# Reshaping a minibinder against a CENP-V/GFA domain

The surface this binder covers is a patchwork of strands, loops and short helices, with aromatic and aliphatic side chains lying among charged ones. It belongs to the target, a CENP-V/GFA domain-containing protein from Acinetobacter. All structures and binding outcomes here come from computation, not measurement.

Target sequence: MFGQCLCGSVQFETNIHPEQITVCHCSMCRKWGGGPSLTLEVTDHLKVTGEKSIGKYASSEWAARYFCKECGTNLYYKLNEREYYSLNAQLFELPEQAKIHLEIYVDHKPAYYPFLSSAKQMTEQDVIELFSSEN

Starting binder, a helical protein of 81 residues: GNLVLGIQRVFKAAPNFRTAIRDGLRALARALGESLEEADREAERAIERVRRMSREERREFFRRFLDFLEERLREFERRNQ

Predicted complex (target, then binder):
Amino acid sequence: MFGQCLCGSVQFETNIHPEQITVCHCSMCRKWGGGPSLTLEVTDHLKVTGEKSIGKYASSEWAARYFCKECGTNLYYKLNEREYYSLNAQLFELPEQAKIHLEIYVDHKPAYYPFLSSAKQMTEQDVIELFSSEN
Amino acid sequence: GNLVLGIQRVFKAAPNFRTAIRDGLRALARALGESLEEADREAERAIERVRRMSREERREFFRRFLDFLEERLREFERRNQ
């Protein structure tokens, strides 16, 4: 699947599962993107073109958030020295079968924006207790 | 489900090192069926140590901490095949 930032300076090619969009309502995601993050989680190869246009913000001692320096598009969150990417799902032209399959940190969602989906919902505690259970 | 993926989600959502350590150790304890009270005490000790570290030392701590969490989960998954 092919994706890009708003200006096209950064381009992505990856094997993603468009039926596995995860929505995170945590405060870090909301502050960074201005709303809940709709993500595709990738734990294998991610082909990136236009790396010179990628800006990095070391958002914690264990991870960084990446963006296009030319247009400001938020690209992905990545754990340091690990193959874990939380990609902005909106970078891709998602096919008709794309769907949200999981919402996490739903107890962190502010009440003023309702979010309606048929996806499985996990609170912060659910993630801590059953963090591998997405079924 | 993927136990390692759950740890990664915990770290993504953590706003500070206190939350990352606490939630990471709780998640490990939950996965292994171990005491949450023991995990909380271990977290308090680790948080106290990390508080006194420089930013560079904290980066190294978290590299090792994630290695530790993932190795423990991989061993658990191997034993339960």
């Amino acid at each position: 699947m092919f994706g890009q930032c708003l200006c096209g300076s950064v381009q992505f090619e990856t094997n993603i599962h468009p039926e596995q969009i995860t929505v995170c309502h945590c405060s870090m995601c909301r502050k960074w993107g201005g709303g809940p993050s709709l993500t595709l989680e990738v734990t294998d190869h991610l082909k990136v073109t236009g790396e010179k246009s990628i800006g990095k913000y070391a958002s914690s001692e264990w991870a960084a958030r990446y963006f296009c320096k030319e247009c400001g598009t938020n690209l992905y969150y990545k754990l340091n020295e690990r193959e874990y990417y939380s990609l902005n799902a909106q970078l891709f032209e998602l096919p008709e079968q794309a769907k949200i399959h999981l919402e996490i940190y739903v107890d962190h969602k502010p009440a003023y924006y309702p979010f309606l989906s048929s996806a499985k919902q996990m609170t912060e505690q659910d993630v801590i207790e059953l963090f591998s259970s997405e079924n | 489900g993927n136990l390692v993926l759950g740890i990664q989600r915990v770290f993504k959502a953590a706003p500070n090192f206190r939350t990352a350590i606490r939630d990471g150790l709780r998640a490990l304890a939950r996965a292994l069926g171990e005491s949450l009270e023991e995990a909380d005490r271990e977290a308090e000790r680790a948080i106290e140590r990390v508080r006194r570290m420089s930013r560079e030392e904290r980066r190294e701590f978290f590299r090792r901490f994630l290695d530790f969490l993932e190795e423990r989960l991989r061993e658990f998954e191997r034993r339960n095949q």

Each trial mutates the current lead, meaning the best design so far, and is compared with it. Mutations are always in the binder, and target residues are labelled as such.

## Trial 1

Should Asp23 to Glu with Ala27 to Met go into the affinity-maturation round?

Result: Yes; predicted binding improves, and both carry forward.

In helix 2, Ala27 only grazes target Ile128, whereas the longer Met packs against it, plausibly supplying the gain. Glu23 gives up Asp's contact with that isoleucine and remains a negative charge beside target Glu124.

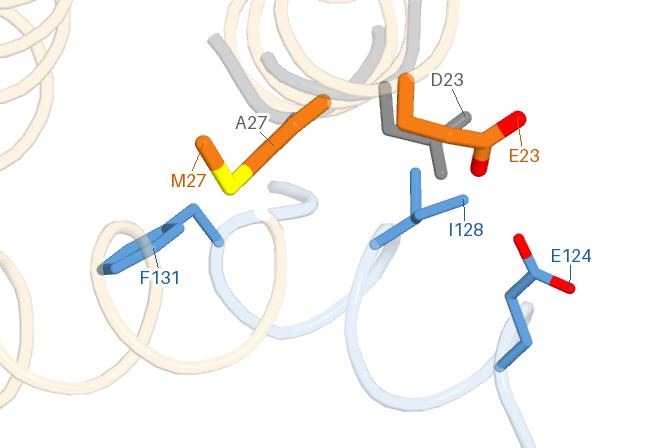
Asp23 to Glu and Ala27 to Met near target Glu124 and Ile128, with old side chains gray, new ones orange and target residues blue. Throughout, dashed lines are the polar contacts of just the one model drawn; the text goes by what most predictions agree on, which may be fewer bonds.

## Trial 2

Would ordering Lys12 to Arg with Glu23 to Asn give a better binder?

Result: Yes, a better binder is predicted, and it becomes the current lead.

Neutral Asn23 replaces the like-charge pairing with a hydrogen bond to target Glu124 and also packs on target Ile128. In helix 1, Arg12 keeps Lys's hydrogen bond to target Ser86 but loses backbone hydrogen bonds and brings its charge near target Arg65. Asn23 therefore seems the likelier contributor.

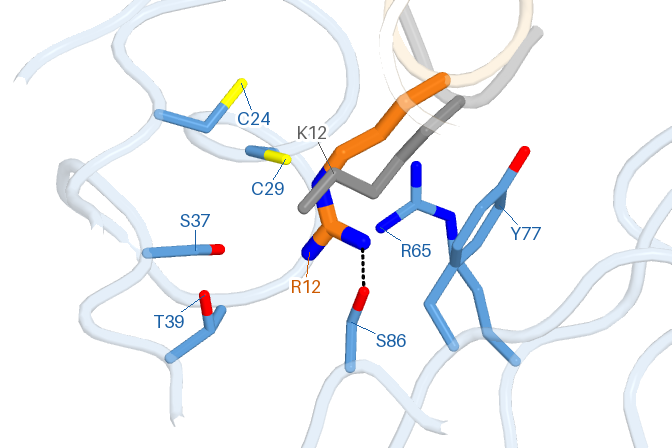
Lys12 to Arg among target Cys24, Cys29, Arg65, Tyr77 and Ser86.

## Trial 3

Does binding get worse or better with Gln8 to Tyr and Arg12 to Lys?

Result: Most likely neither, by prediction; the current lead stays.

Gln8 in helix 1 hydrogen-bonds to target Ser86 and the backbone of target Leu79 and Tyr84. Tyr trades those bonds for ring packing across target Leu79, Arg82 and Tyr84. Lys12 relieves the like-charge pairing but loses contact with target Cys24 and Cys29. Gains and losses may cancel.

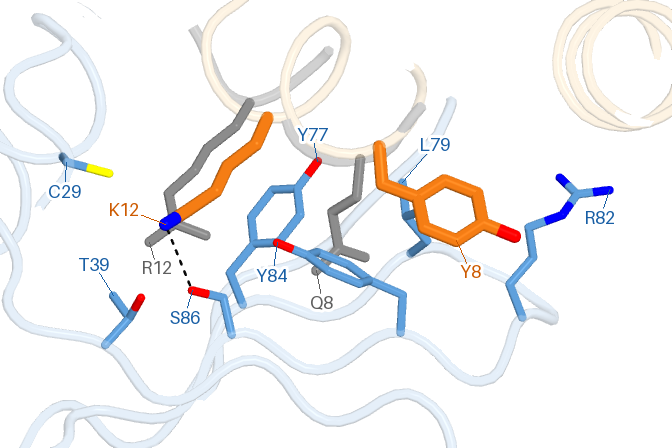
Arg12 to Lys and Gln8 to Tyr near target Tyr77, Leu79, Tyr84 and Ser86.

## Trial 4

Could Phe17 to Tyr with Phe62 to Gln weaken the interaction?

Result: Yes, a large weakening is predicted, so both are dropped.

Tyr17 in helix 2 gains packing on target Trp62. In helix 4, Gln62 still touches target Glu61 and Trp62 and adds a hydrogen bond, but an amide may be a poor substitute for a ring against tryptophan. Binder Phe11 also loses its backbone hydrogen bond to that tryptophan.

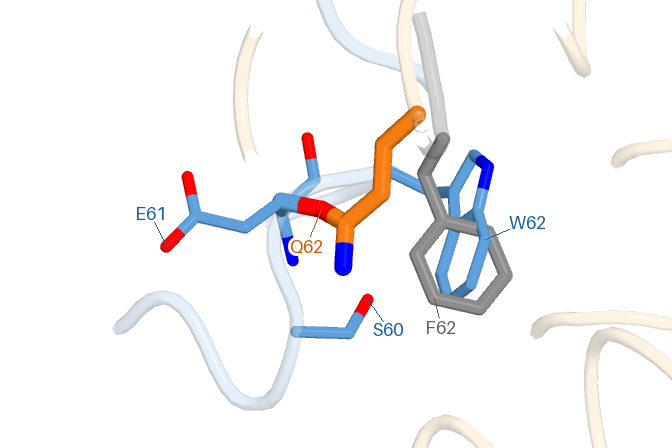
Phe62 to Gln beside target Glu61 and Trp62.

## Trial 5

Should Gly6 to Asn, Gln8 to Tyr, Arg12 to Lys and Phe68 to Tyr go into the maturation round?

Result: Yes; they seem to boost modelled binding, and all four carry forward.

Gly6 in helix 1 hardly reaches the target, while Asn packs on target Val127. Tyr8 and Lys12 sit much as in trial 3, where they make no net difference, pointing to the other two mutations. Position 68 has no steady target contact before or after, so Asn6 is the more direct explanation, though it is not isolated.

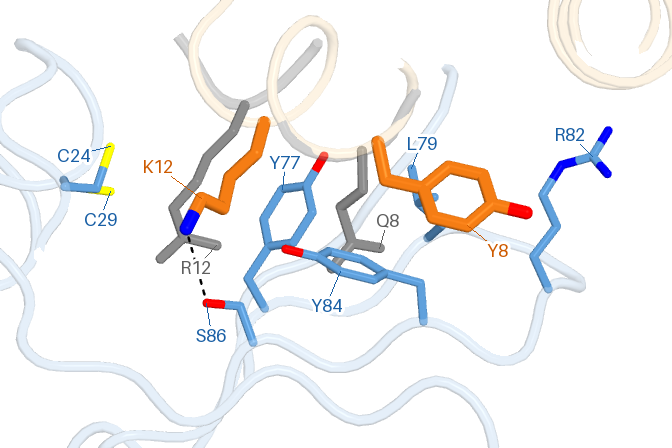
Arg12 to Lys and Gln8 to Tyr near target Tyr77, Leu79, Arg82, Tyr84 and Ser86.

## Trial 6

Would ordering Phe17 to Pro with Phe65 to Leu give a better binder?

Result: No, the prediction is an equivalent binder; the current lead stays.

Phe17 packs on target Trp62 in the current lead, and proline's compact ring preserves that contact. Position 65 in helix 4 makes no lasting target contact with either side chain.

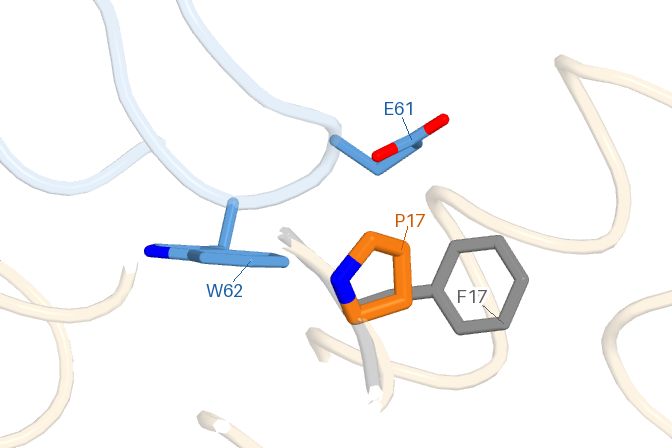
Phe17 to Pro near target Glu61 and Trp62.

## Trial 7

Does binding get worse or better with Lys12 to Tyr, Ala14 to Ser, Ala20 to His and Leu73 to His?

Result: Much worse, according to the prediction; none is kept.

The binder can no longer be placed reliably, so its new contacts are unknown. Beforehand, Lys12 contacts target Tyr77 and Ser86, and Ala20 rests on target Trp62; bulky rings may fit neither spot. Ala14 only brushes the target, and Leu73 has no steady contact.

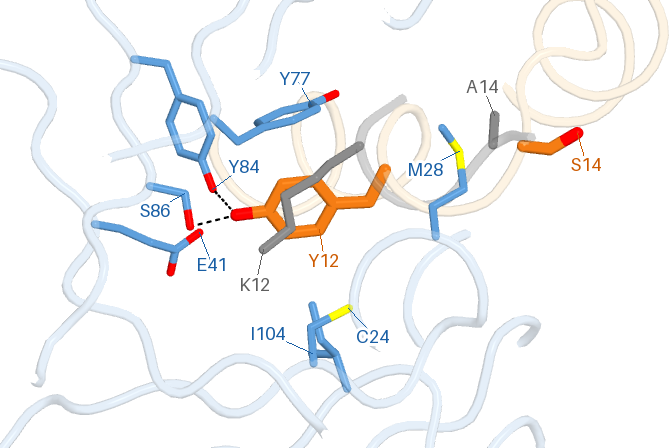
Lys12 to Tyr and Ala14 to Ser, with target Met28, Tyr77 and Ser86.

## Trial 8

Could Leu5 to Ile with Phe17 to Pro weaken the interaction?

Result: Unlikely; predicted binding stays similar, and the current lead is retained.

Ile5 in helix 1 keeps Leu's hydrophobic contact with target Tyr84 and also touches target Glu41. Pro17 again rests on target Trp62, so the main packing survives at both sites.

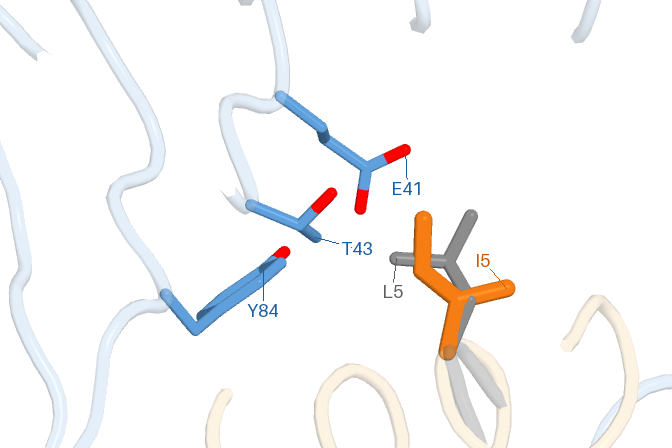
Leu5 to Ile near target Glu41 and Tyr84.

## Trial 9

Should Tyr8 to Arg with Phe17 to Leu go into the maturation round?

Result: No; the pair is predicted to undermine binding severely.

Arg8 still packs on target Leu79 and Tyr84, but it puts a positive charge near target Arg82, which Tyr packs against. Leu17 largely withdraws from target Trp62. Repulsion and lost packing could both contribute.

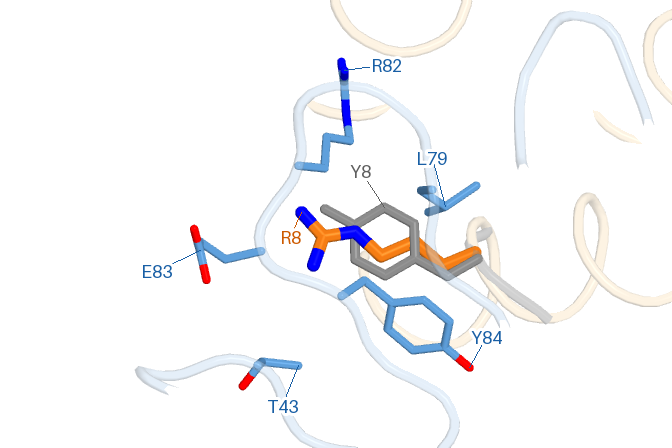
Tyr8 to Arg beside target Leu79, Arg82 and Tyr84.

## Trial 10

Would ordering Lys12 to Glu with Arg63 to Lys give a better binder?

Result: No, a worse binder is expected, so both are dropped.

Glu12 keeps Lys's contacts with target Tyr77 and Ser86 and adds a hydrogen bond to target Tyr84. In helix 4, Lys63 exchanges Arg's backbone hydrogen bond to target Arg82 for a salt bridge with target Glu81. These contacts do not explain the decline.

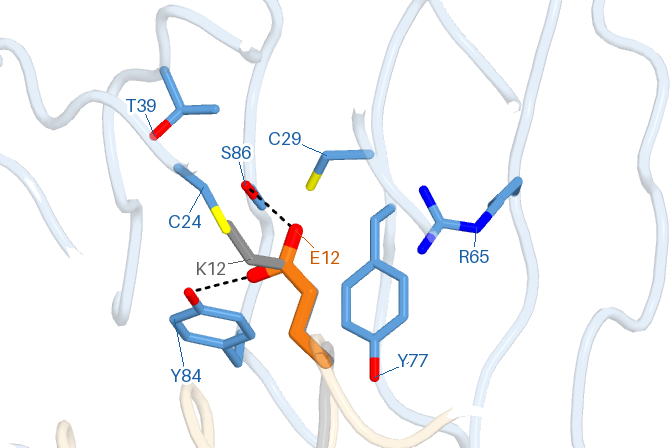
Lys12 to Glu near target Tyr77, Tyr84 and Ser86.

## Trial 11

Does binding get worse or better with Arg9 to Ser, Phe17 to Met, Arg26 to Lys and Asp67 to Asn?

Result: Far worse, in the model; the current lead stays.

Short Ser9 in helix 1 loses Arg's salt bridge to target Glu41 and most of its contact with target Ile104. Asn67 in helix 4 reduces a salt bridge with target Arg82 to a hydrogen bond. Met17 shifts from target Trp62 to Glu61, while Lys26 gains packing on target Ile128. The lost charge pairs are plausible causes.

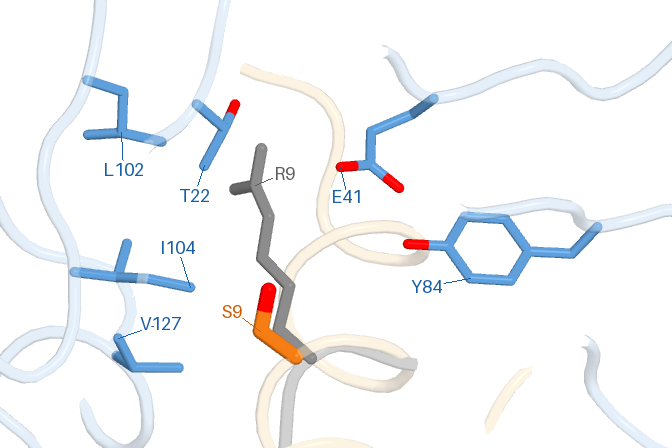
Arg9 to Ser near target Glu41 and Ile104.

## Trial 12

Could Asn6 to Gln with Leu66 to Glu weaken the interaction?

Result: Yes, predicted binding falls sharply, and neither is kept.

The longer Gln6 moves from target Val127 to Leu130 and Phe131. In helix 4, Glu66 replaces Leu's packing on target Arg82 with a backbone hydrogen bond, forming no salt bridge. Binder Arg9 also loses its salt bridge, suggesting a wider shift in fit.

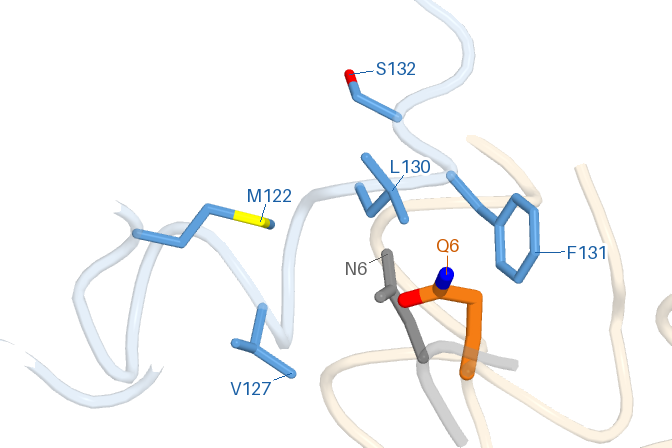
Asn6 to Gln near target Val127, Leu130 and Phe131.

## Trial 13

Should Lys12 to Glu with Pro15 to Thr go into the maturation round?

Result: No; a large loss of binding is predicted.

Glu12 makes the same contacts as in trial 10, and this second decline casts suspicion on the charge reversal. Thr15 still touches target Met28, but removing proline may loosen the binder's loop. Nearby, binder Phe17 loses its packing on target Trp62.

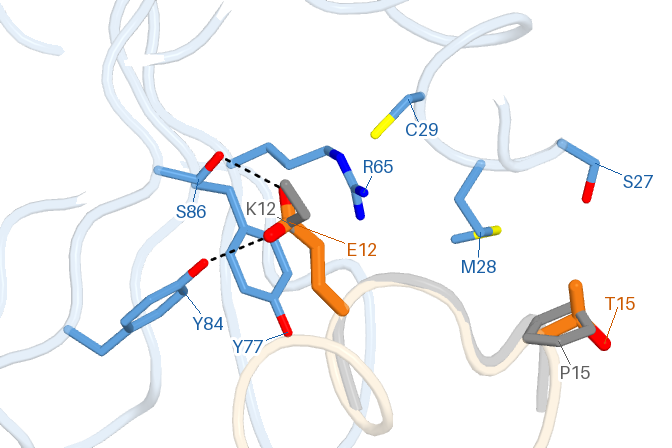
Lys12 to Glu and Pro15 to Thr near target Met28, Tyr77 and Ser86.

## Trial 14

Would ordering Leu3 to Met with Arg30 to Gln give a better binder?

Result: No, computed binding is equivalent; the current lead stays.

Met3 in helix 1 packs on target Leu130, which Leu only skims. Gln30 in helix 2 stays against target Glu129 but gives up the salt bridge. Either that bridge matters little or the new packing compensates.

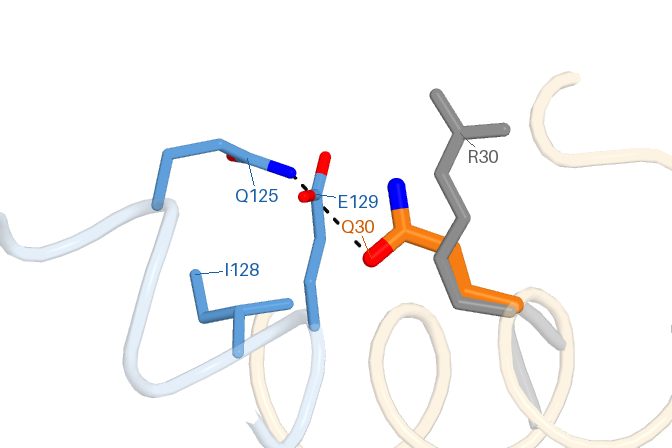
Arg30 to Gln near target Ile128 and Glu129.

## Trial 15

Does binding get worse or better with Tyr8 to Val and Arg9 to Val?

Result: Worse, by prediction, so both are dropped.

Val8 touches target Tyr77 and Leu79 but no longer spans target Arg82 and Tyr84. Val9 keeps target Ile104 and gains Val127, yet cannot form a salt bridge with target Glu41. These small side chains apparently fail to replace the ring and the charge.

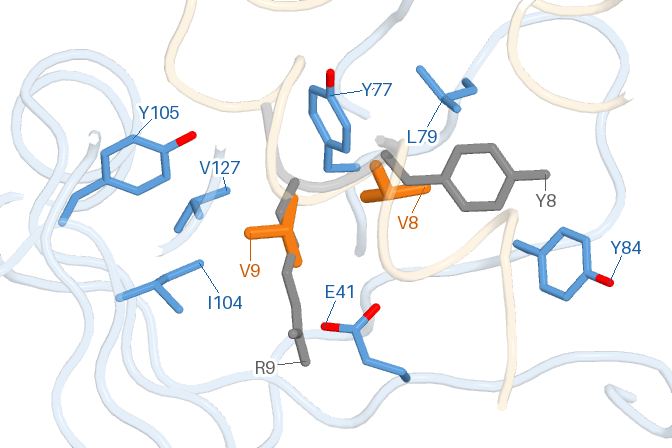
Arg9 to Val and Tyr8 to Val near target Glu41, Leu79, Tyr84 and Ile104.

## Trial 16

Could Val10 to Ala with Leu66 to Tyr weaken the interaction?

Result: Yes, the predicted weakening is large; the current lead stays.

Position 10 in helix 1 makes only glancing contacts either way. Tyr66 keeps Leu's packing on target Arg82 and reaches target Trp62 too. The contacts give no clear cause, though Tyr could crowd the site or Ala could thin the binder's own packing.

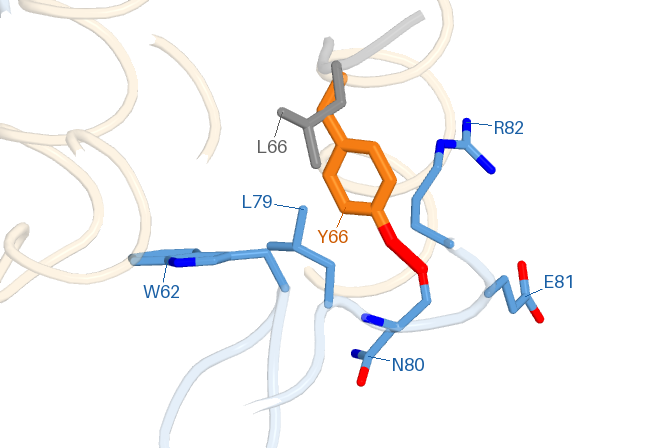
Leu66 to Tyr near target Trp62 and Arg82.

## Trial 17

Should Asn6 to Ala, Pro15 to Asp, Asn23 to Asp and Met27 to Ala go into the maturation round?

Result: No; they seem to undermine modelled binding.

Ala6 and Ala27 touch target Phe131 in place of Val127 and Ile128, respectively. Asp23 restores the like-charge pairing with target Glu124, while Asp15 stays on target Met28. The decline fits a poorer match to the target's 124–129 helix, without singling out one mutation.

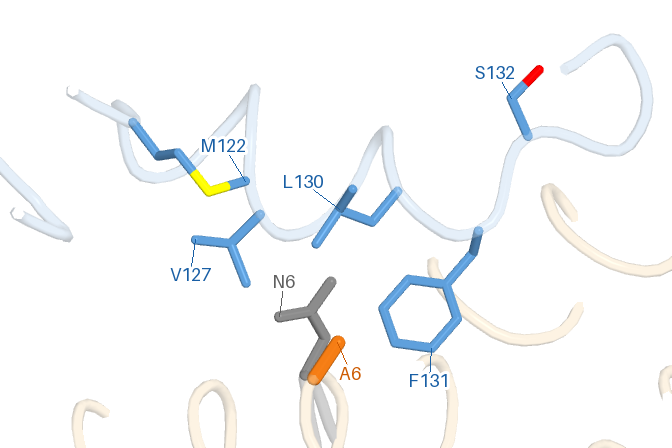
Asn6 to Ala near target Val127 and Phe131.

## The final design

The best design comes from trial 5 and is predicted to bind far better than the start, with a confidently modelled interface. Its net mutations are Gly6 to Asn, Gln8 to Tyr, Asp23 to Asn, Ala27 to Met and Phe68 to Tyr.

Final sequence: GNLVLNIYRVFKAAPNFRTAIRNGLRMLARALGESLEEADREAERAIERVRRMSREERREFFRRFLDYLEERLREFERRNQ

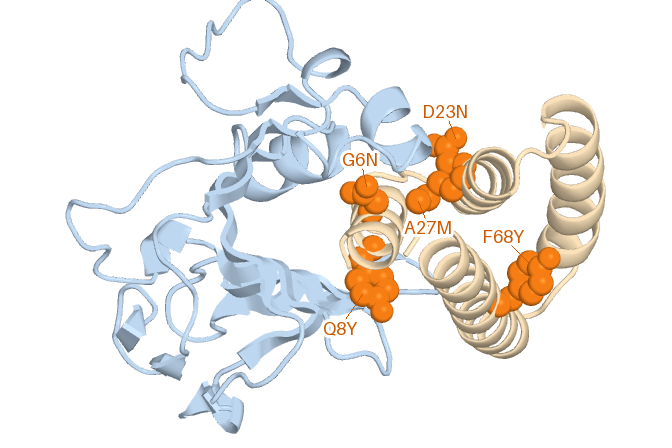
The final complex, with the target pale blue, the binder pale orange and side chains that differ from the start as orange spheres.

## What this target wants

Because the mutations come in groups, single-position preferences are inferences. Along helix 1, the predictions favor Asn6 against target Val127, Tyr or Gln at position 8 by target Leu79, Arg9 paired with target Glu41, and Lys or Arg at position 12 by target Tyr77 and Ser86.

Around target Trp62, they favor nonpolar packing from binder Phe11, Ala20, Phe62 and either Phe or Pro at 17, with Pro15 kept in the loop. The target's 124–129 helix appears to suit neutral, hydrogen-bonding Asn23 and long, hydrophobic Met27. Target Arg82 is best met by binder Leu66 alongside the acidic Asp67 and Glu70. Positions 3, 5, 30 and 65 appear more forgiving.

The predictions argue against like charges facing target Glu124 or Arg82, Glu at 12, a short side chain at 9, Gln at 62, and Glu or Tyr at 66.